# Designing a minibinder against a bacterial anti-sigma factor antagonist

The target is a bacterial anti-sigma factor antagonist.

Target sequence: MEMTILRRNDRNGVVVAFLKGIVDGESAQMFEKKIIDLIAQEDKFFIINMSETEYITSAGLRSFLVIGKLLRGRRGRIAVSNFNESVGEVFKMMNFDSLFAMYTTEEEALGAICSPGPETTVY

Starting minibinder: SEEEQRLRRILRFILRQLEIVIDKSRDEQIREVRGMLSQAQSVFDEGNFEDSELSRRVRYILERIERILERRDDNIADDLQNVIRFIERLLQ

Predicted structure:
């Protein structure tokens, strides 16, 4: 799994993280650690772009939950975009659509994170 | 049916997770399978599934995986591979 981090300074410093490949045990830990470090550096708004994510394991799901809880305690937000059918199936099984804000595209996620919209998800 | 689709989704989750972990180290296999089992068991228990042949097979698979983790065998990969084959036959 490869991970790329971009900061949208033109969009209130929203952080966009790209996860390429399978989010499994070791890669989930790397993803989790990196986001936690960014939160410690005062980043509060994250989009996880999964356009190149092939699949996500139980370890990856657990990392999303850890990150979500941490951001909620810091009044931050996390959104997910561009996931494929296989990842979507896992998210549906876990009811992640009620826990995390999910969008078809990164652009939609950016719009929602940057606007005072309704927050109907836990994280 | 919608219930059958939900049960098959659980089976596909278990199958794919096992396929990903089967070539990893023993310590990683145990850690990942334990996490997967916890998540799949929770989804199954909270799903309020009716007693059916498929729901009984999902329950059997979850119990089988739990026993594999409890036995502390040096090499659990063979047992996990047998579960993979069983799930593959169910999903055909």
């Amino acid at each position: 799994m490869e991970m790329t981090i971009l900061r949208r300074n033109d969009r209130n410093g929203v952080v966009v993280a790209f996860l390429k490949g399978i989010v499994d045990g070791e890669s989930a830990q790397m993803f989790e650690k990196k986001i936690i470090d960014l939160i410690a550096q005062e980043d509060k708004f994250f989009i996880i772009n999964m356009s190149e994510t092939e699949y996500i394991t139980s370890a990856g799901l657990r990392s999303f939950l850890v990150i979500g809880k941490l951001l909620r305690g810091r009044r931050g937000r996390i959104a997910v975009s561009n996931f494929n059918e296989s990842v979507g199936e896992v998210f549906k099984m876990m009811n992640f659509d009620s826990l995390f804000a999910m969008y078809t595209t990164e652009e939609e996620a950016l719009g929602a994170i940057c606007s005072p919209g309704p927050e109907t998800t836990v994280y | 049916s919608e219930e059958e689709q939900r049960l098959r989704r659980i089976l596909r989750f278990i199958l794919r997770q096992l396929e990903i972990v089967i070539d990893k180290s023993r310590d990683e296999q145990i850690r990942e399978v334990r996490g997967m089992l916890s998540q799949a068991q929770s989804v199954f228990d909270e799903g309020n599934f009716e007693d059916s042949e498929l729901s009984r097979r999902v329950r059997y698979i979850l119990e089988r995986i739990e026993r594999i983790l409890e036995r502390r065998d040096d090499n659990i990969a063979d047992d996990l591979q047998n579960v993979i084959r069983f799930i593959e036959r169910l999903l055909q």

All structures here are computed rather than measured, as is every judgment of whether an edit strengthens binding, weakens it or leaves it alone.

## The hydrophobic patch around target L61 and M93

What does F13L do to the starting design, our first incumbent? F13, on the binder's helix 1, rests against target L61, V90 and M93. The edit is predicted to diminish binding greatly, so the incumbent stays. The variant cannot be placed on the target with any confidence. Leucine is hydrophobic too, but it probably lacks the reach and broad face that let a phenyl ring span this patch.

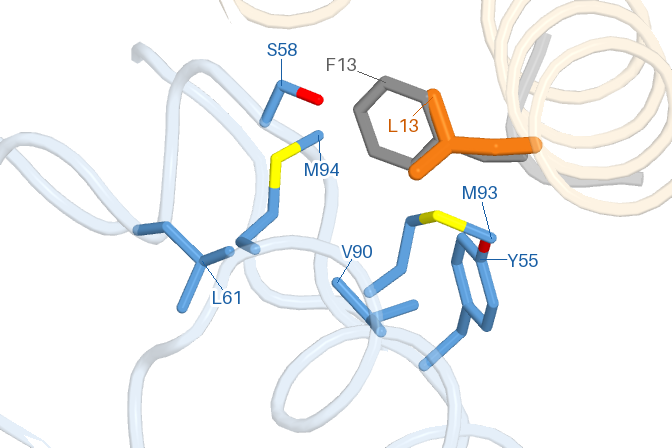
F13L beside target L61, V90 and M93; in close-ups the old side chain is gray, the new one orange and the target's residues blue. Dashes in these pictures mark polar contacts in a single prediction; the text goes by what most predictions agree on, which may be fewer bonds.

How does Q39R fare? On the binder's helix 2, Q39 hydrogen-bonds to the backbone of target S58 and lies against S58, L61 and M94. Arginine is predicted to be very harmful and is not kept. No reliable complex emerges, so its contacts are unknown. A plausible cause is that it brings a positive charge into a largely nonpolar spot, close to the target's own R62.

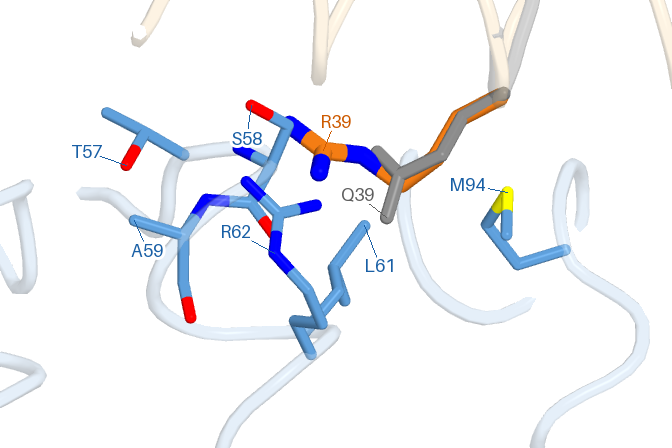
Q39R, laid onto the earlier design's pose, with target S58, L61, R62 and M94.

What follows from R6Q? R6, near the start of the binder's helix 1, has no lasting contact with the target. This edit is predicted to improve binding, and the variant becomes the incumbent. Q6 touches target M93 and hydrogen-bonds to its backbone, while binder F13 gains contact with target S58. The shorter, neutral amide seems well placed to reach that backbone, and removing a positive charge near target K92 may also help.

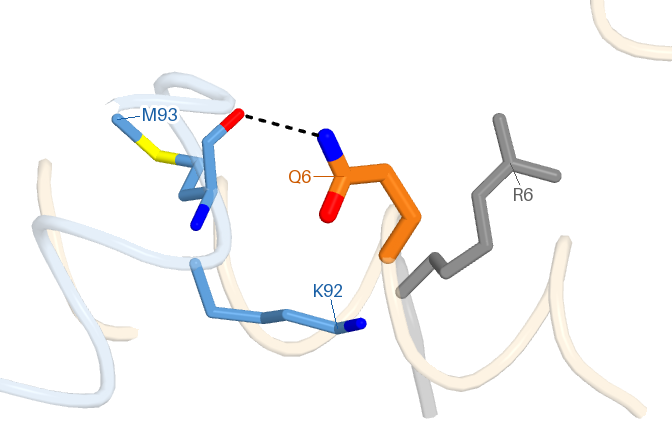
R6Q with target K92 and M93.

What happens with I10F, one helical turn along? Binder I10 sits against target M93. The aromatic replacement is predicted to impair binding severely and is dropped. F10 still meets M93, and binder V43 picks up target M94. However, binder Q6 loses both its hydrogen bond and its contact with M93, and binder R9 leaves target K92. The ring probably takes up too much room, easing this end of the helix away from the target.

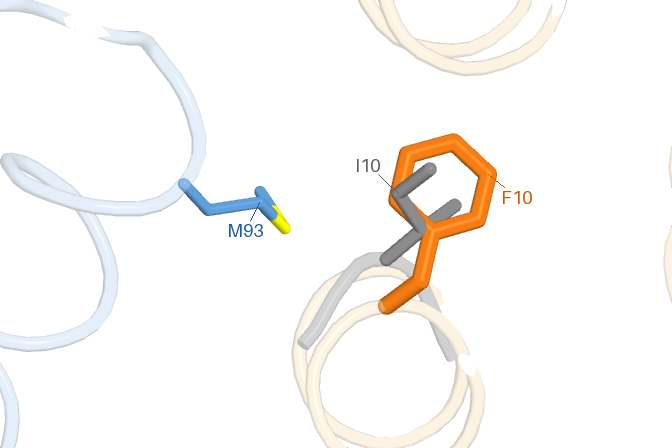
I10F with target M93.

## Target Y55, binder helix 4 and target M93

Where does R16L lead? R16, on the binder's helix 1, forms a salt bridge with target E54 and lies along Y55. The edit is predicted to diminish binding sharply, and the incumbent stands. The modelled variant finds no dependable position on the target. Leucine can neither pair with a carboxylate nor offer arginine's long, flat-ended side chain to a tyrosine ring, and either loss could be responsible.

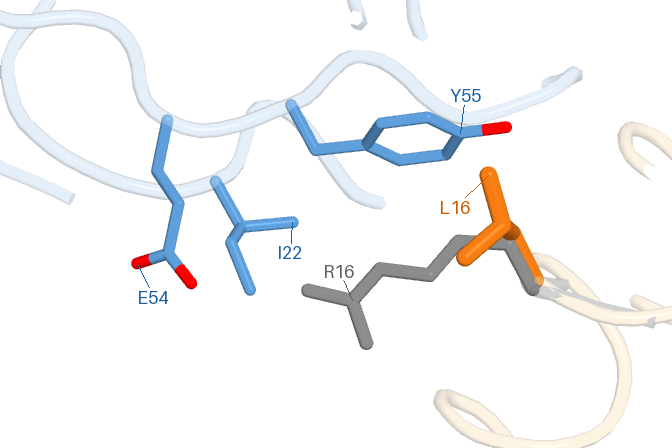
R16L, laid onto the earlier design's pose, with target I22, E54 and Y55.

What is the effect of N82G? N82 belongs to the binder's helix 4 and makes no steady contact with the target. The swap is predicted to be harmless, but without a clear gain it is not adopted. G82 does not engage the target either, which probably explains the tie. Glycine tends to destabilize helices, so a neutral result for binding does not show that the fold is equally stable.

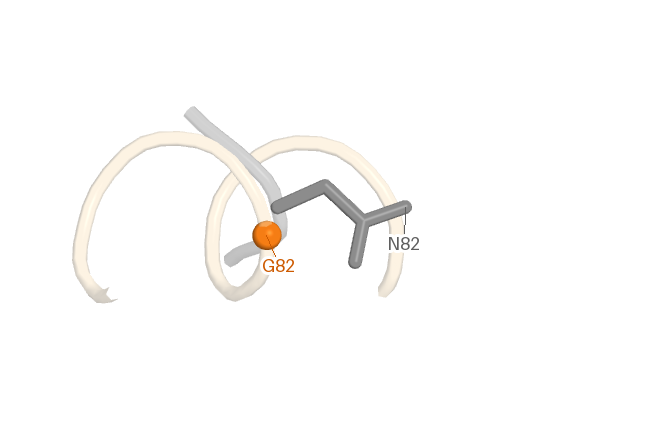
N82G, with no target residue close enough to be drawn.

How does the design respond to I10E? The binder's isoleucine, again, leans on target M93. Glutamate here is predicted to be highly harmful, and I10 remains. The variant yields no trustworthy bound structure. A carboxylate pressed against methionine would give up water without gaining a charged partner, which likely makes it a poor substitute for a nonpolar contact.

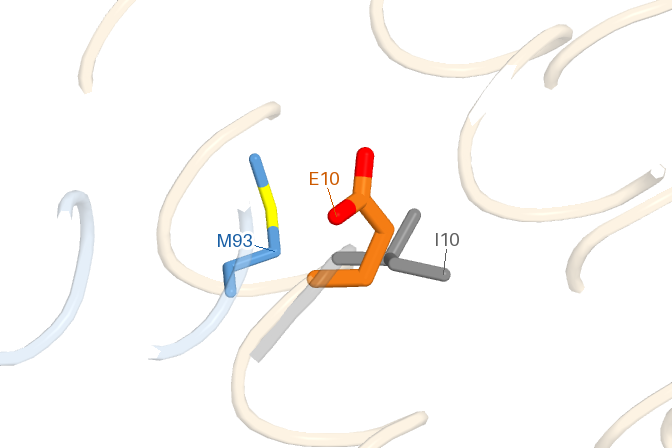
I10E, laid onto the earlier design's pose, with target M93.

And what of I10Y, which replaces the same isoleucine beside target M93? It is predicted to impair binding greatly and is set aside. Y10 keeps touching M93 and binder V43 gains target M94, but binder Q6 lets go of M93 and binder R9 of K92. This is the pattern seen with phenylalanine, which points to the bulk of the ring rather than the hydroxyl. Keeping a residue's own contact can still cost its neighbors theirs.

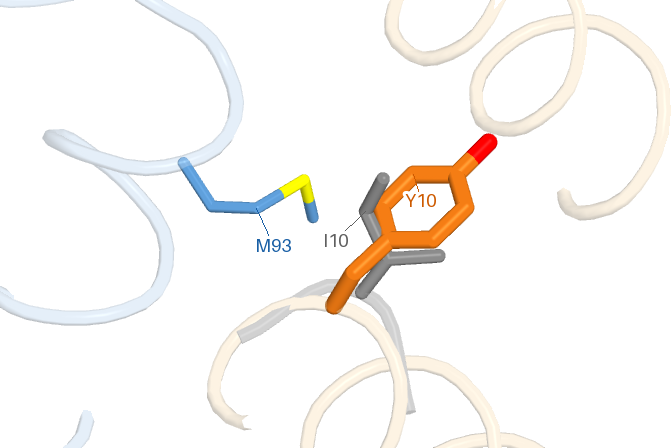
I10Y with target M93.

## Around target S58 and M93

What comes of G35Y? G35, on the binder's helix 2, only grazes target S58. Tyrosine is predicted to diminish binding and is not carried forward. Y35 reaches target A59, and binder Q39 gains a hydrogen bond to S58, but the backbone of binder M36 loses its own bond to that serine. Having no side chain probably lets the helix approach S58 closely, and the new contacts do not appear to repay the disturbance.

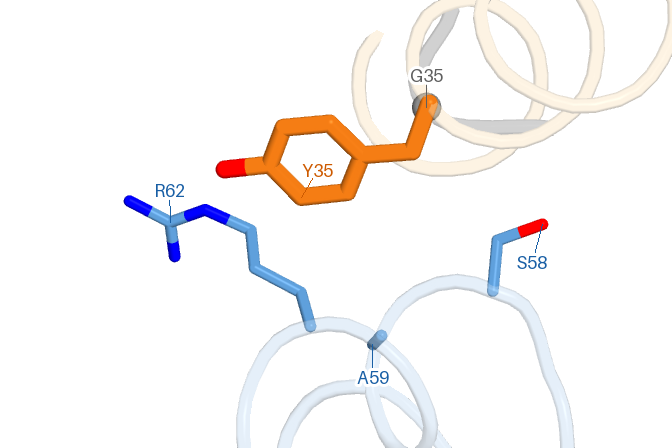
G35Y with target S58, A59 and R62.

What does Q17N bring? On the binder's helix 1, Q17 touches target T57 and hydrogen-bonds to the backbone of S58. Shortening it by one methylene is predicted to boost binding, so the incumbent now carries R6Q+Q17N. N17 keeps the same interactions, while binder E32 loses a hydrogen bond to the backbone of target G25. The contacts do not explain the gain. Perhaps the shorter amide makes its bond with less strain or less loss of flexibility.

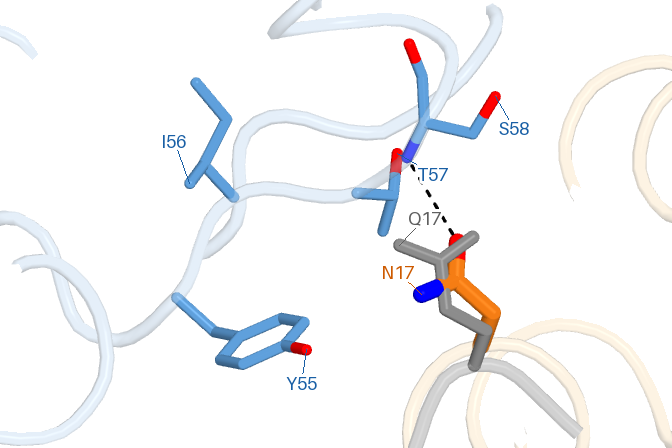
Q17N with target I56, T57 and S58.

How does I10V compare with the new incumbent? Binder I10 still lies against target M93. Valine is predicted to leave binding about the same, and isoleucine is retained. V10 holds the M93 contact without any other change at the interface. Taken with the aromatic and acidic variants, this suggests that the position suits a compact, branched, nonpolar side chain, and that isoleucine's extra carbon is dispensable.

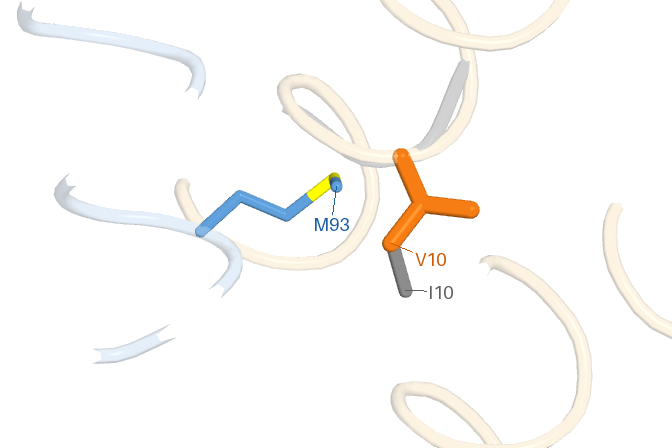
I10V with target M93.

What results from V43A? In the incumbent, V43 on the binder's helix 2 just brushes target M93 and M94. The edit is predicted to be harmless, though no clear help, so the incumbent is unchanged. A43 makes similarly faint contact with both methionines. The position seems to lie at the rim of the hydrophobic patch, where trimming a side chain sacrifices little.

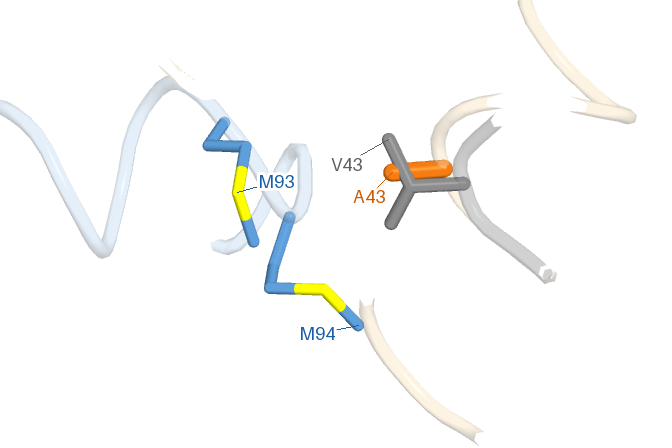
V43A with target M93 and M94.

## Across the site, from target Y55 to E89 and L61

What happens under I20S? I20, on the binder's helix 1, nestles among target I22, Y55 and T57. Serine is predicted to impair binding heavily and is rejected. The binder is modelled in a different pose, in which S20 has no stable partner on the target. A small polar side chain presumably cannot fill the space among these loop residues, which suggests that isoleucine helps fix the binder's placement.

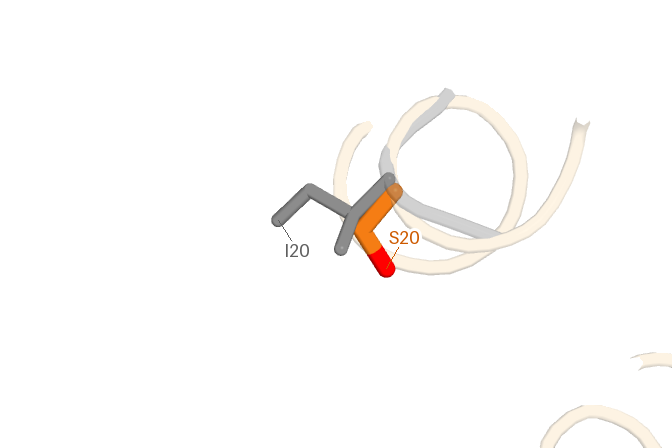
I20S, with the old binder laid onto the new pose and no target residue close enough to be drawn.

How does R12Q turn out? R12, also on the binder's helix 1, lies against target E89 and forms a salt bridge with it. The edit is predicted to preserve binding at about the same level and is not taken up. Q12 only skims target Y55, while binder R9 trades its close packing with E89 for a salt bridge. The neighboring arginine appears to take over the charge pairing, which may be why so little changes.

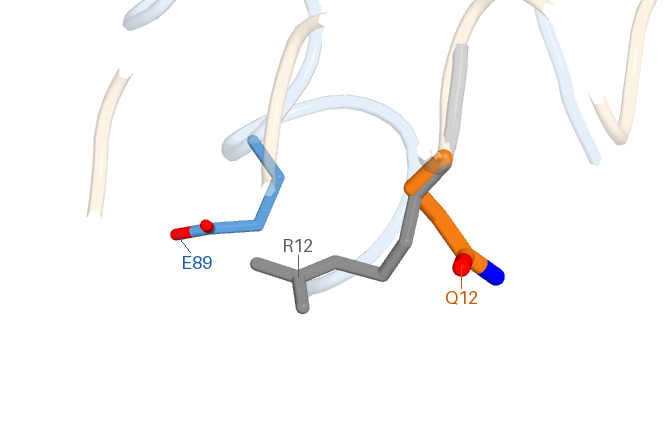
R12Q with target E89.

What does F13L do against the R6Q+Q17N background? Binder F13 now contacts target S58 as well as L61, V90 and M93. Once more the edit is predicted to be very harmful, and phenylalanine stays. This time a complex can be modelled, and L13 retains only M93. Binder Q6 loses its hold on M93, and binder R9 loses K92. Binder E32 regains its bond to the backbone of target G25 but comes close to the like-charged D24. The ring thus seems both to cover the patch and to position the residues around it.

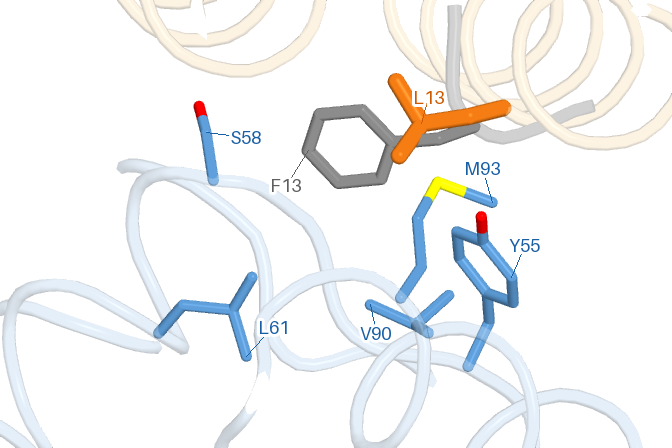
F13L with target S58, L61, V90 and M93.

What is the consequence of M36H? M36, on the binder's helix 2, hydrogen-bonds to target S58 through its backbone. Histidine is predicted to diminish binding drastically and is discarded. The binder shifts to another pose, with H36 against target Y55. Histidine has the same backbone atoms, so the old contact alone does not explain this. Its rigid, polar ring may fit badly where flexible methionine sat, upsetting the helix's approach to S58.

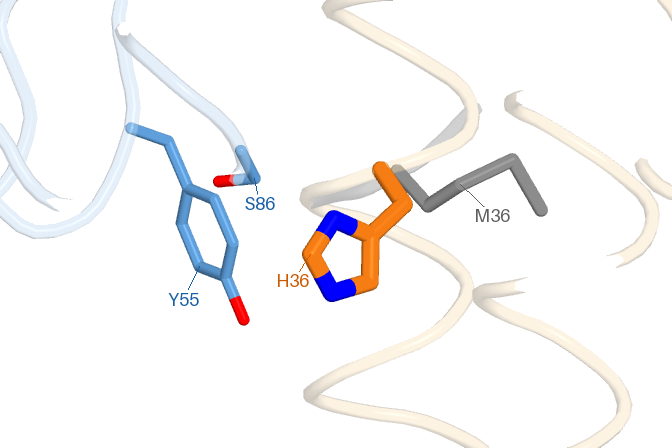
M36H, with the old binder laid onto the new pose, beside target Y55 and S86.

What about Q39F? In the incumbent, binder Q39 hydrogen-bonds to both the backbone and the side chain of target S58 and rests against S58 and L61. Phenylalanine is predicted to make little difference to binding, so glutamine is kept. F39 gives up the hydrogen bonds but spreads across target S58, L61, R62, L65 and M94. Broader packing apparently offsets the lost polar interactions. Both tolerated residues are neutral, which fits the idea that charge was the trouble with arginine.

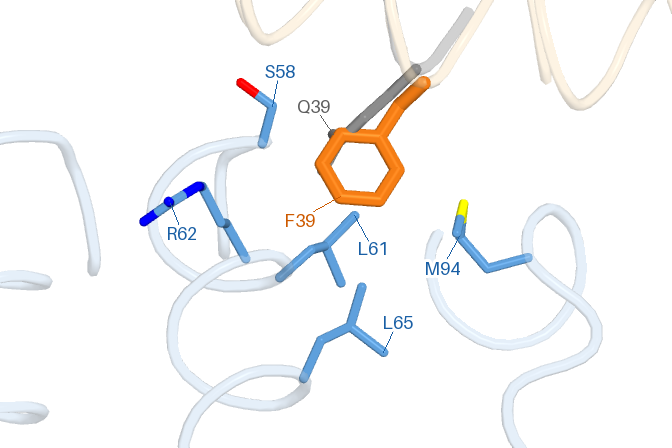
Q39F with target S58, L61, R62, L65 and M94.

## The whole interface

The best design is the starting minibinder with R6Q+Q17N. It is predicted to bind far better than the start, and its interface is modelled with confidence.

Final minibinder: SEEEQQLRRILRFILRNLEIVIDKSRDEQIREVRGMLSQAQSVFDEGNFEDSELSRRVRYILERIERILERRDDNIADDLQNVIRFIERLLQ

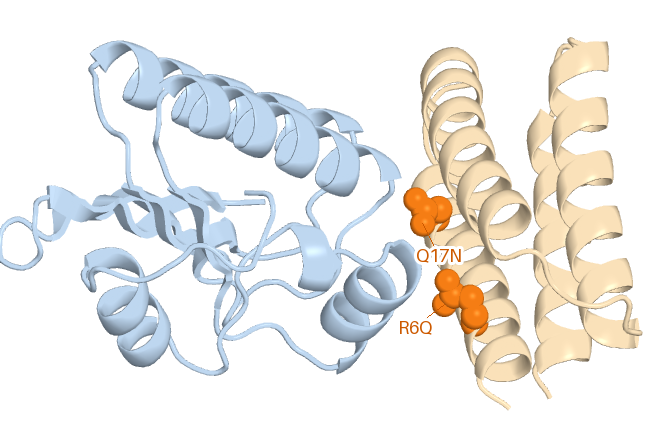
The whole final complex, with the target pale blue, the binder pale orange and the side chains that differ from the start as orange spheres.

## What this target wants from a binder

The predictions favor a helix that lays nonpolar side chains of the right size along the target. Binder position 13 needs phenylalanine rather than leucine to cover target L61, V90 and M93. Position 10 suits isoleucine or valine against M93, and position 20 favors isoleucine over serine among target I22, Y55 and T57.

Around these, the predictions favor neutral amides that reach the target's backbone: binder Q6 at M93 and N17 at S58. Binder R16 is worth keeping beside target Y55, although its salt bridge to E54 is absent from the final model. Target E89 can apparently pair with either binder R12 or R9.

On the binder's helix 2, G35 and M36 are favored for their close backbone approach to target S58. Position 39 accepts either hydrogen-bonding glutamine or broadly packing phenylalanine, and position 43 accepts valine or alanine.

The changes to avoid, according to the predictions, are aromatic bulk at binder positions 10 and 35, glutamate at 10, arginine at 39, histidine at 36, and the smaller replacements tried at 13, 16 and 20.